# Mutations in a minibinder against an archaeal Fur family regulator

The target was a Fur family transcriptional regulator from Archaea.

Target sequence: MKYTNQRIEILEFLKEFDGHPTVDDVYEGVRKKLTRISKATVYNNLRFLAEKGLIKDVNIKGVSRFEANLVPHHHIICIGCGRISDYESEELTDYSLKIAGDIEGFEVETTDTNFYGFCKECKED

Starting binder sequence: SEEVFERHLGRIMAFRAEMRALARRYAGKDPEAYFLVQRYHQAVHSRMVDRMFRDLRAAMRAEQ

Backbone model:
Amino acid sequence: MKYTNQRIEILEFLKEFDGHPTVDDVYEGVRKKLTRISKATVYNNLRFLAEKGLIKDVNIKGVSRFEANLVPHHHIICIGCGRISDYESEELTDYSLKIAGDIEGFEVETTDTNFYGFCKECKED
Amino acid sequence: SEEVFERHLGRIMAFRAEMRALARRYAGKDPEAYFLVQRYHQAVHSRMVDRMFRDLRAAMRAEQ
């Protein structure tokens, strides 16, 4: 059960990780237990888990990051250092979904918002 | 085993499909119901995944 064990370890890592890991971050996190695993295999497992709806693929500026939290929420991206944080606002989500309800021929299911700016550490420059 | 994983995955995917359909009914119309659905989905999903972990680990130990 080689692939099943790999998927378990990757999913468990994502559930415990505080942040939005890239493929490289997941690889470094699981290779201690899965010593012979390749980055390509990690990516294929992440894609599988995302396609099946067990995790989210959060693509920001062409770079995929992953998270286990399926609840709609927002992200804050620091342009200076690239740090990504969660931002919770049900009010913003509801307002966005309400606006999208006016789009003809479209049934909205979900939305999220990326905020781009500078964190405290980067704005002091 | 693969059979245990596939059975749990099937249940998770079926539940997800139901929750997504329910979310579409409330999106932009009833925010309280929408977020209740989303939080319920996440809570049950997390328990289904945890149960999958426990059953798979037990199955893997029985195979050793």

All structures and binding outcomes here were predicted by computation, and none was measured in an assay.

## Design 1: G28Y

The starting binder was the first template, the best design so far against which a mutation was judged. G28Y replaced a loop glycine that grazed the target's Asp94, Leu97 and Lys98. Predicted affinity was lower than the template's. Tyr28 lay against target Leu97, Gly101 and Val108 and hydrogen-bonded to the Val108 backbone, while binder Ala27 lost Leu97. The ring may have disturbed a loop better suited to glycine.

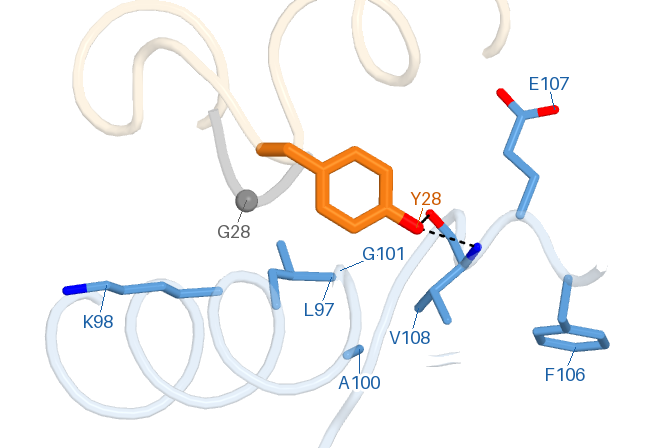
G28Y near target Leu97, Gly101 and Val108, with the old residue gray, the new one orange and the target's residues blue. Dashes in these pictures mark polar contacts in a single prediction; some don't hold up in repeat predictions, and the text doesn't count them.

## Design 2: E2Q

E2Q neutralized Glu2 in the binder's first helix, which lightly touched target Met1 and Thr4. Engagement was predicted to be preserved. Gln2 remained just as peripheral, suggesting that the charge mattered little. Ties such as this left the template unchanged.

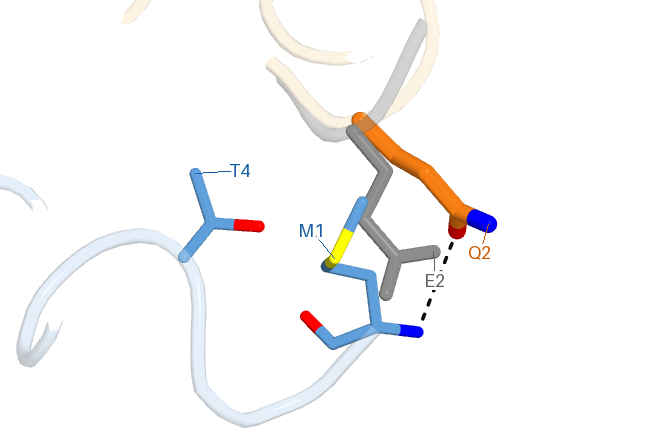
E2Q beside target Met1 and Thr4.

## Design 3: H45Y

H45Y enlarged His45 in the binder's second helix, which rested against target Leu54 and Leu70 and hydrogen-bonded to the Leu54 backbone. The variant was expected to bind worse than the template. Tyr45 kept those interactions and others appeared elsewhere, so the contacts did not explain the decline.

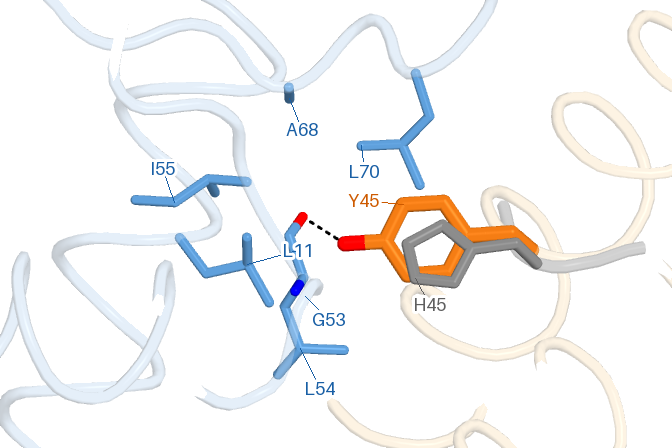
H45Y with target Leu54 and Leu70.

## Design 4: F53I

F53I removed a second-helix aromatic ring that touched target Ile8, Leu11, Glu12 and Lys15. Modelled affinity was higher, and this became the template. Ile53 retained only Glu12, and some other contacts disappeared, but binder Arg57 gained target Ile8 and a salt bridge to Glu9. The smaller side chain may have let that arginine, one helical turn away, settle closer.

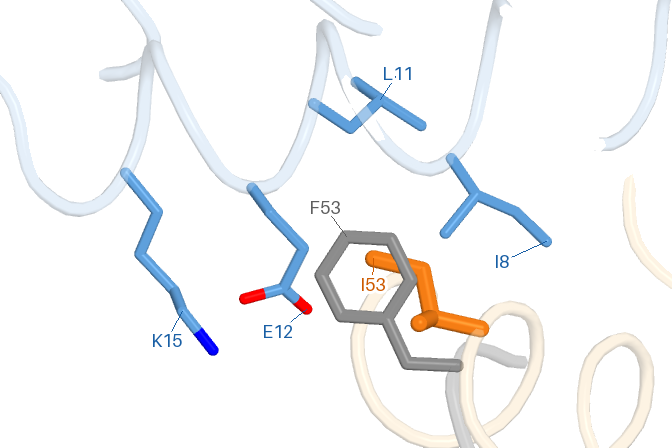
F53I among target Ile8, Leu11, Glu12 and Lys15.

## Design 5: R24S

R24S shortened a first-helix arginine that formed salt bridges with target Glu107 and Glu109. The binder was predicted to retain its engagement. Ser24 only brushed Glu109. The lost bridges may have been worth little, as is common where water competes for surface charges.

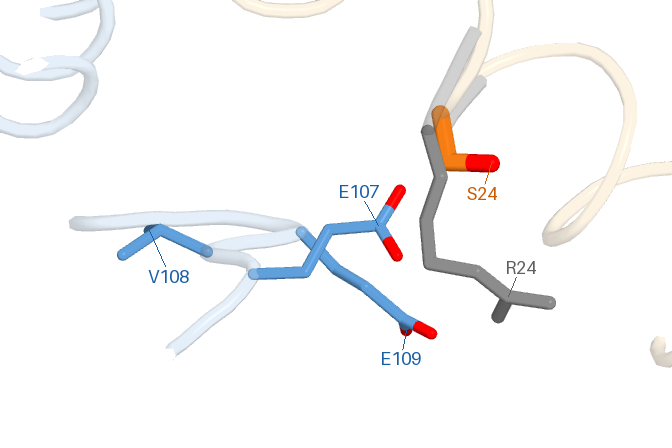
R24S near target Glu107 and Glu109.

## Design 6: D50H

D50H replaced a second-helix aspartate paired with target Lys15. Relative to the template, computed binding was about the same. His50 made only glancing contact with the lysine, so this salt bridge also seemed dispensable.

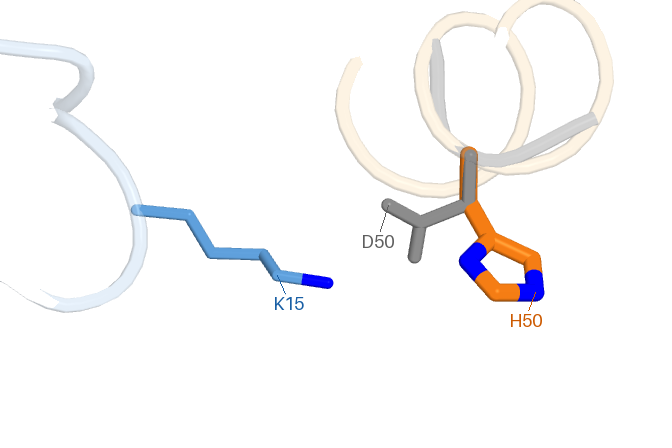
D50H beside target Lys15.

## Design 7: P31R

P31R changed a proline near the start of the second helix that leaned on target Asp94. Predicted affinity rose, and the mutation joined F53I in the template. Arg31 reached target Glu90 and Glu91 as well as Asp94. A long, positive side chain plausibly suited this acidic patch, although no salt bridge was modelled for it.

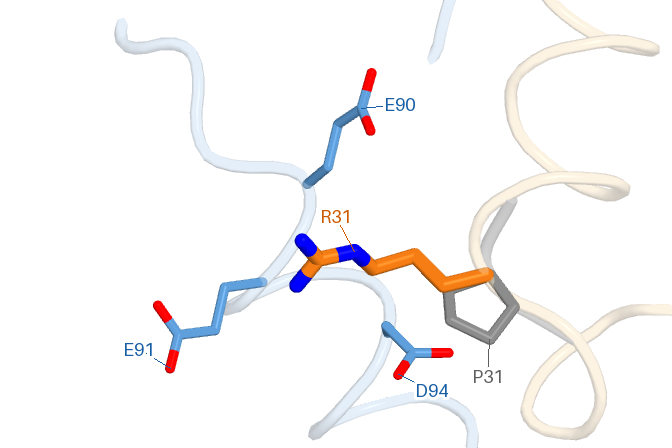
P31R with target Glu90, Glu91 and Asp94.

## Design 8: R31Y

R31Y put an aromatic ring in place of the arginine spanning target Glu90, Glu91 and Asp94. Engagement was expected to be impaired. Tyr31 touched only Asp94, suggesting that bulk could not substitute for arginine's flexible reach and charge.

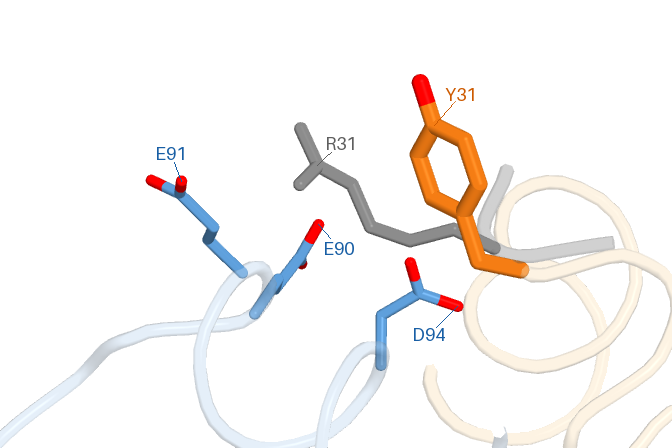
R31Y with target Glu90, Glu91 and Asp94.

## Design 9: H41Q

H41Q altered a second-helix histidine that scarcely met target Leu70. The variant was predicted to bind worse than the template. Gln41 had no persistent target contact. So small a change hardly explained the result, though histidine might have helped support the binder's own shape.

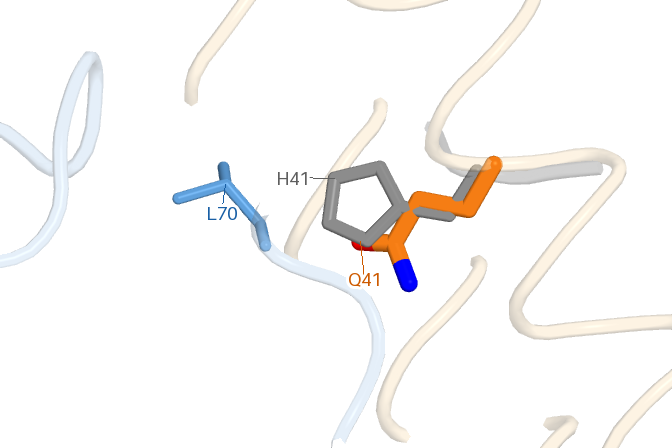
H41Q near target Leu70.

## Design 10: R24H

R24H exchanged the arginine bridging target Glu107 and Glu109 for a shorter, mostly neutral residue. Computed affinity was similar to the template's. His24 touched Glu107 without forming either salt bridge. As with serine, the position appeared not to need a positive charge.

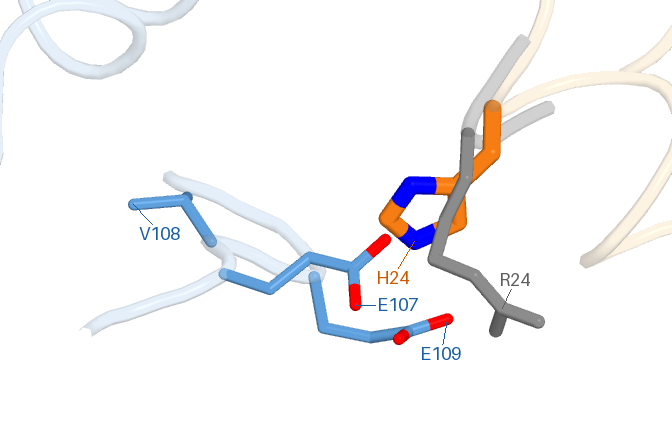
R24H near target Glu107 and Glu109.

## Design 11: R31S

R31S trimmed the side chain lying across target Glu90, Glu91 and Asp94. With serine there, predicted engagement weakened. Ser31 kept only Asp94, and binder Ile12 lost target Leu54. Proline, tyrosine and serine had all missed the glutamates, supporting the idea that arginine's advantage lay in reaching them with an opposite charge.

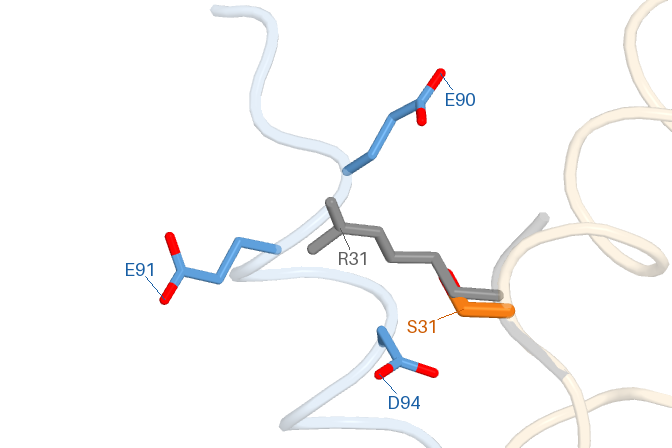
R31S with target Glu90, Glu91 and Asp94.

## Design 12: L56V

L56V shortened a leucine late in the second helix that contacted target Thr4 and Ile8. The variant was predicted to bind better and became the template, retaining F53I and P31R. Val56 kept both partners, while binder Phe5 gained target Thr4 and Ile8, and binder Leu9 gained target Phe48. Valine probably left room for the binder's first helix to fit more snugly.

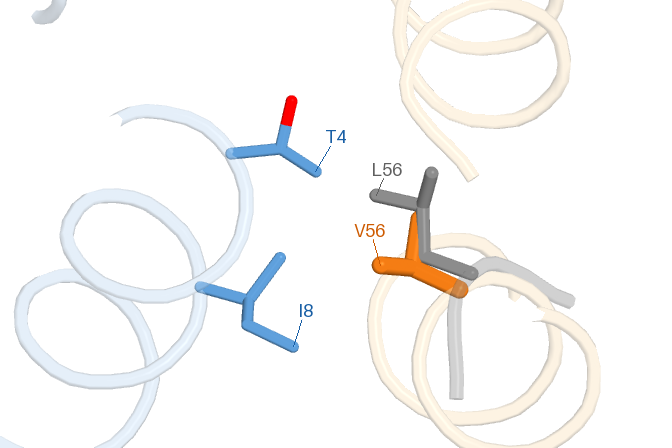
L56V beside target Thr4 and Ile8.

## Design 13: M13Q

M13Q replaced a first-helix methionine resting against target Lys52. Predicted affinity stayed close to the template's. Gln13 hydrogen-bonded to the Lys52 backbone, while binder Leu9 lost target Phe48. The gain and loss may have offset each other.

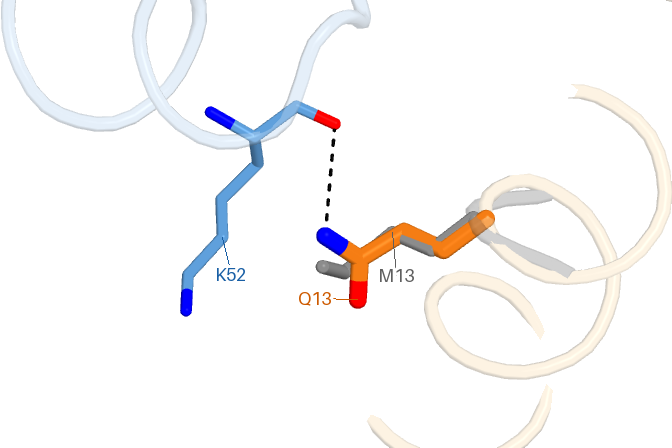
M13Q beside target Lys52.

## Design 14: H45D

H45D introduced an acid where histidine touched target Leu54 and Leu70 and bonded to the Leu54 backbone. Engagement was predicted to be severely impaired. Asp45 lost Leu54 and merely skimmed Leu70, and the binder shifted, its first helix giving up contacts with target Arg7, Phe48 and Leu54. A short, charged side chain probably fitted poorly beside the leucines, and a carboxylate cannot donate a hydrogen bond. Since tyrosine had kept the bond yet also fallen short, histidine's size may have mattered too.

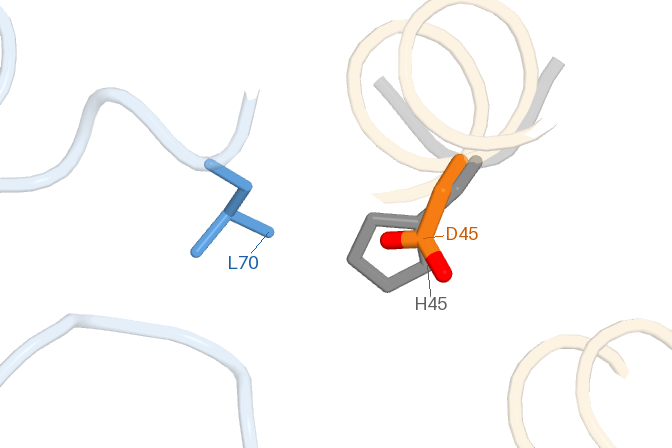
H45D near target Leu70, with the old binder laid onto the new pose.

## Design 15: M13W

M13W placed a large ring where methionine met target Lys52. The variant was expected to bind about as well as the template. Trp13 also lay against Lys52, while binder Ile12 lost target Leu54. The site apparently accepted bulk without rewarding it.

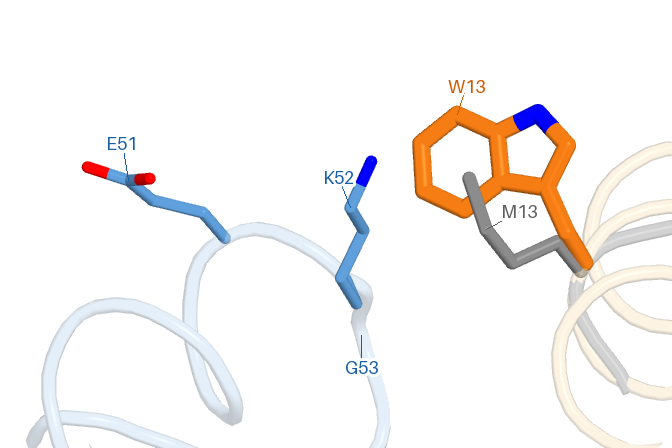
M13W with target Glu51, Lys52 and Gly53.

## Design 16: E2D

E2D shortened the glutamate that grazed target Met1 and Thr4. Modelled affinity was similar to the template's. Asp2 hydrogen-bonded to Thr4 and the Met1 backbone. Bonds between chain ends, which are often mobile and well solvated, may have added little.

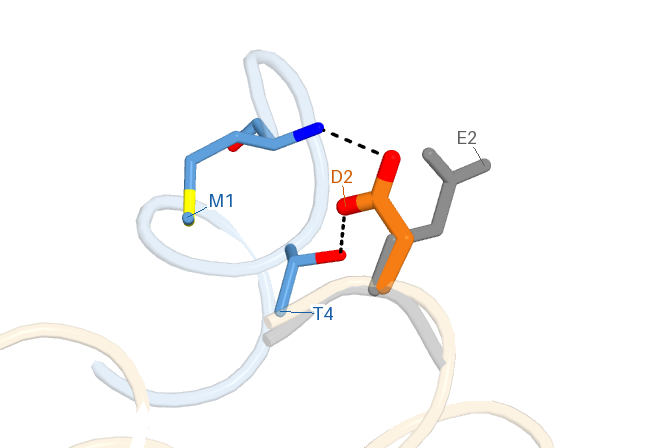
E2D beside target Met1 and Thr4.

## Design 17: D50E

D50E lengthened the acid paired with target Lys15. Predicted engagement was maintained. Glu50 kept the salt bridge and lay along the lysine, but binder Ser46 and Val49 each lost a contact with it, and binder Tyr34 lost its hydrogen bond to target Thr110. Contacts seemed to be redistributed with no net benefit.

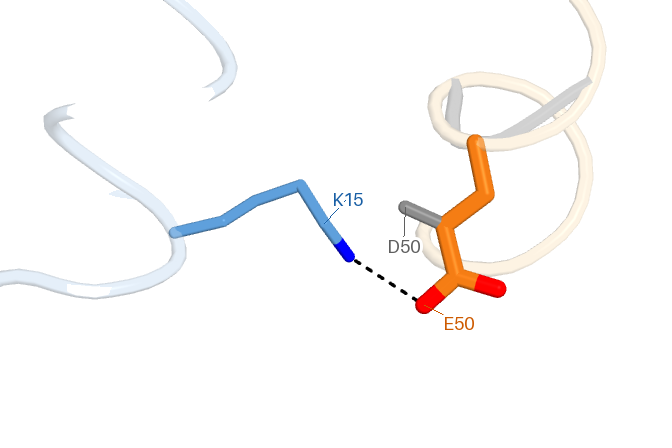
D50E beside target Lys15.

## Design 18: R16Q

R16Q neutralized a first-helix arginine touching target Gly53. Computed binding roughly matched the template's. Gln16 kept that contact and hydrogen-bonded to the target backbone at Lys52 and Gly53, while binder Arg57 lost target Ile8. The new bonds may simply have replaced bonds to water.

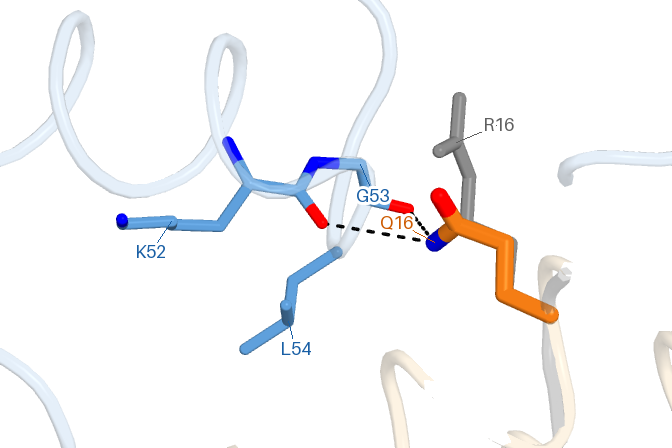
R16Q with target Lys52, Gly53 and Leu54.

## Design 19: M13E

M13E put a negative charge where methionine contacted target Lys52. Predicted affinity was comparable to the template's. Glu13 formed a salt bridge with Lys52, and binder Arg57 lost target Ile8. With nonpolar, aromatic, polar and acidic residues faring alike, position 13 appeared permissive.

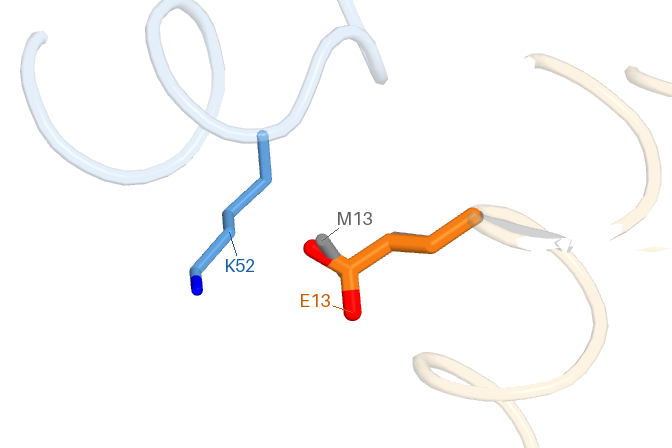
M13E beside target Lys52.

## The final design: P31R, F53I and L56V

Design 12 was the best overall. It carried P31R, F53I and L56V, had a confidently modelled interface, and was predicted to bind far better than the starting binder.

Final binder sequence: SEEVFERHLGRIMAFRAEMRALARRYAGKDREAYFLVQRYHQAVHSRMVDRMIRDVRAAMRAEQ

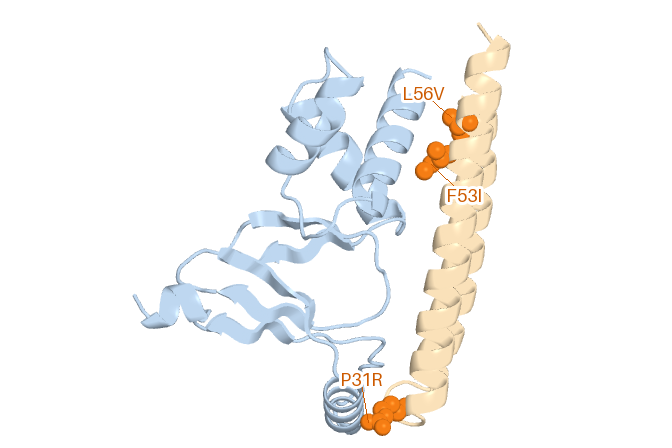
The final complex, with the target pale blue, the binder pale orange and the P31R, F53I and L56V side chains as orange spheres.

## What the predictions favored

The predictions favored histidine at binder position 45, against target Leu54 and Leu70, and arginine at 31, across target Glu90, Glu91 and Asp94. Near target Ile8, they preferred compact, branched hydrophobic residues, isoleucine at 53 and valine at 56. Binder Gly28 and His41 were worth keeping despite their sparse contacts.

Binder Phe5, Leu9, Tyr34, Phe35 and Gln42 supplied much of the remaining modelled interface, but were never mutated, so their preferences stayed untested. Binder positions 2, 13, 16, 24 and 50 tolerated every replacement tried, even when salt bridges or hydrogen bonds came and went.

The changes to avoid were aspartate at 45 above all, then tyrosine at 28, 31 or 45, serine at 31 and glutamine at 41. Predicted binding seemed to depend more on suitable size and charge at a few sites than on accumulating contacts.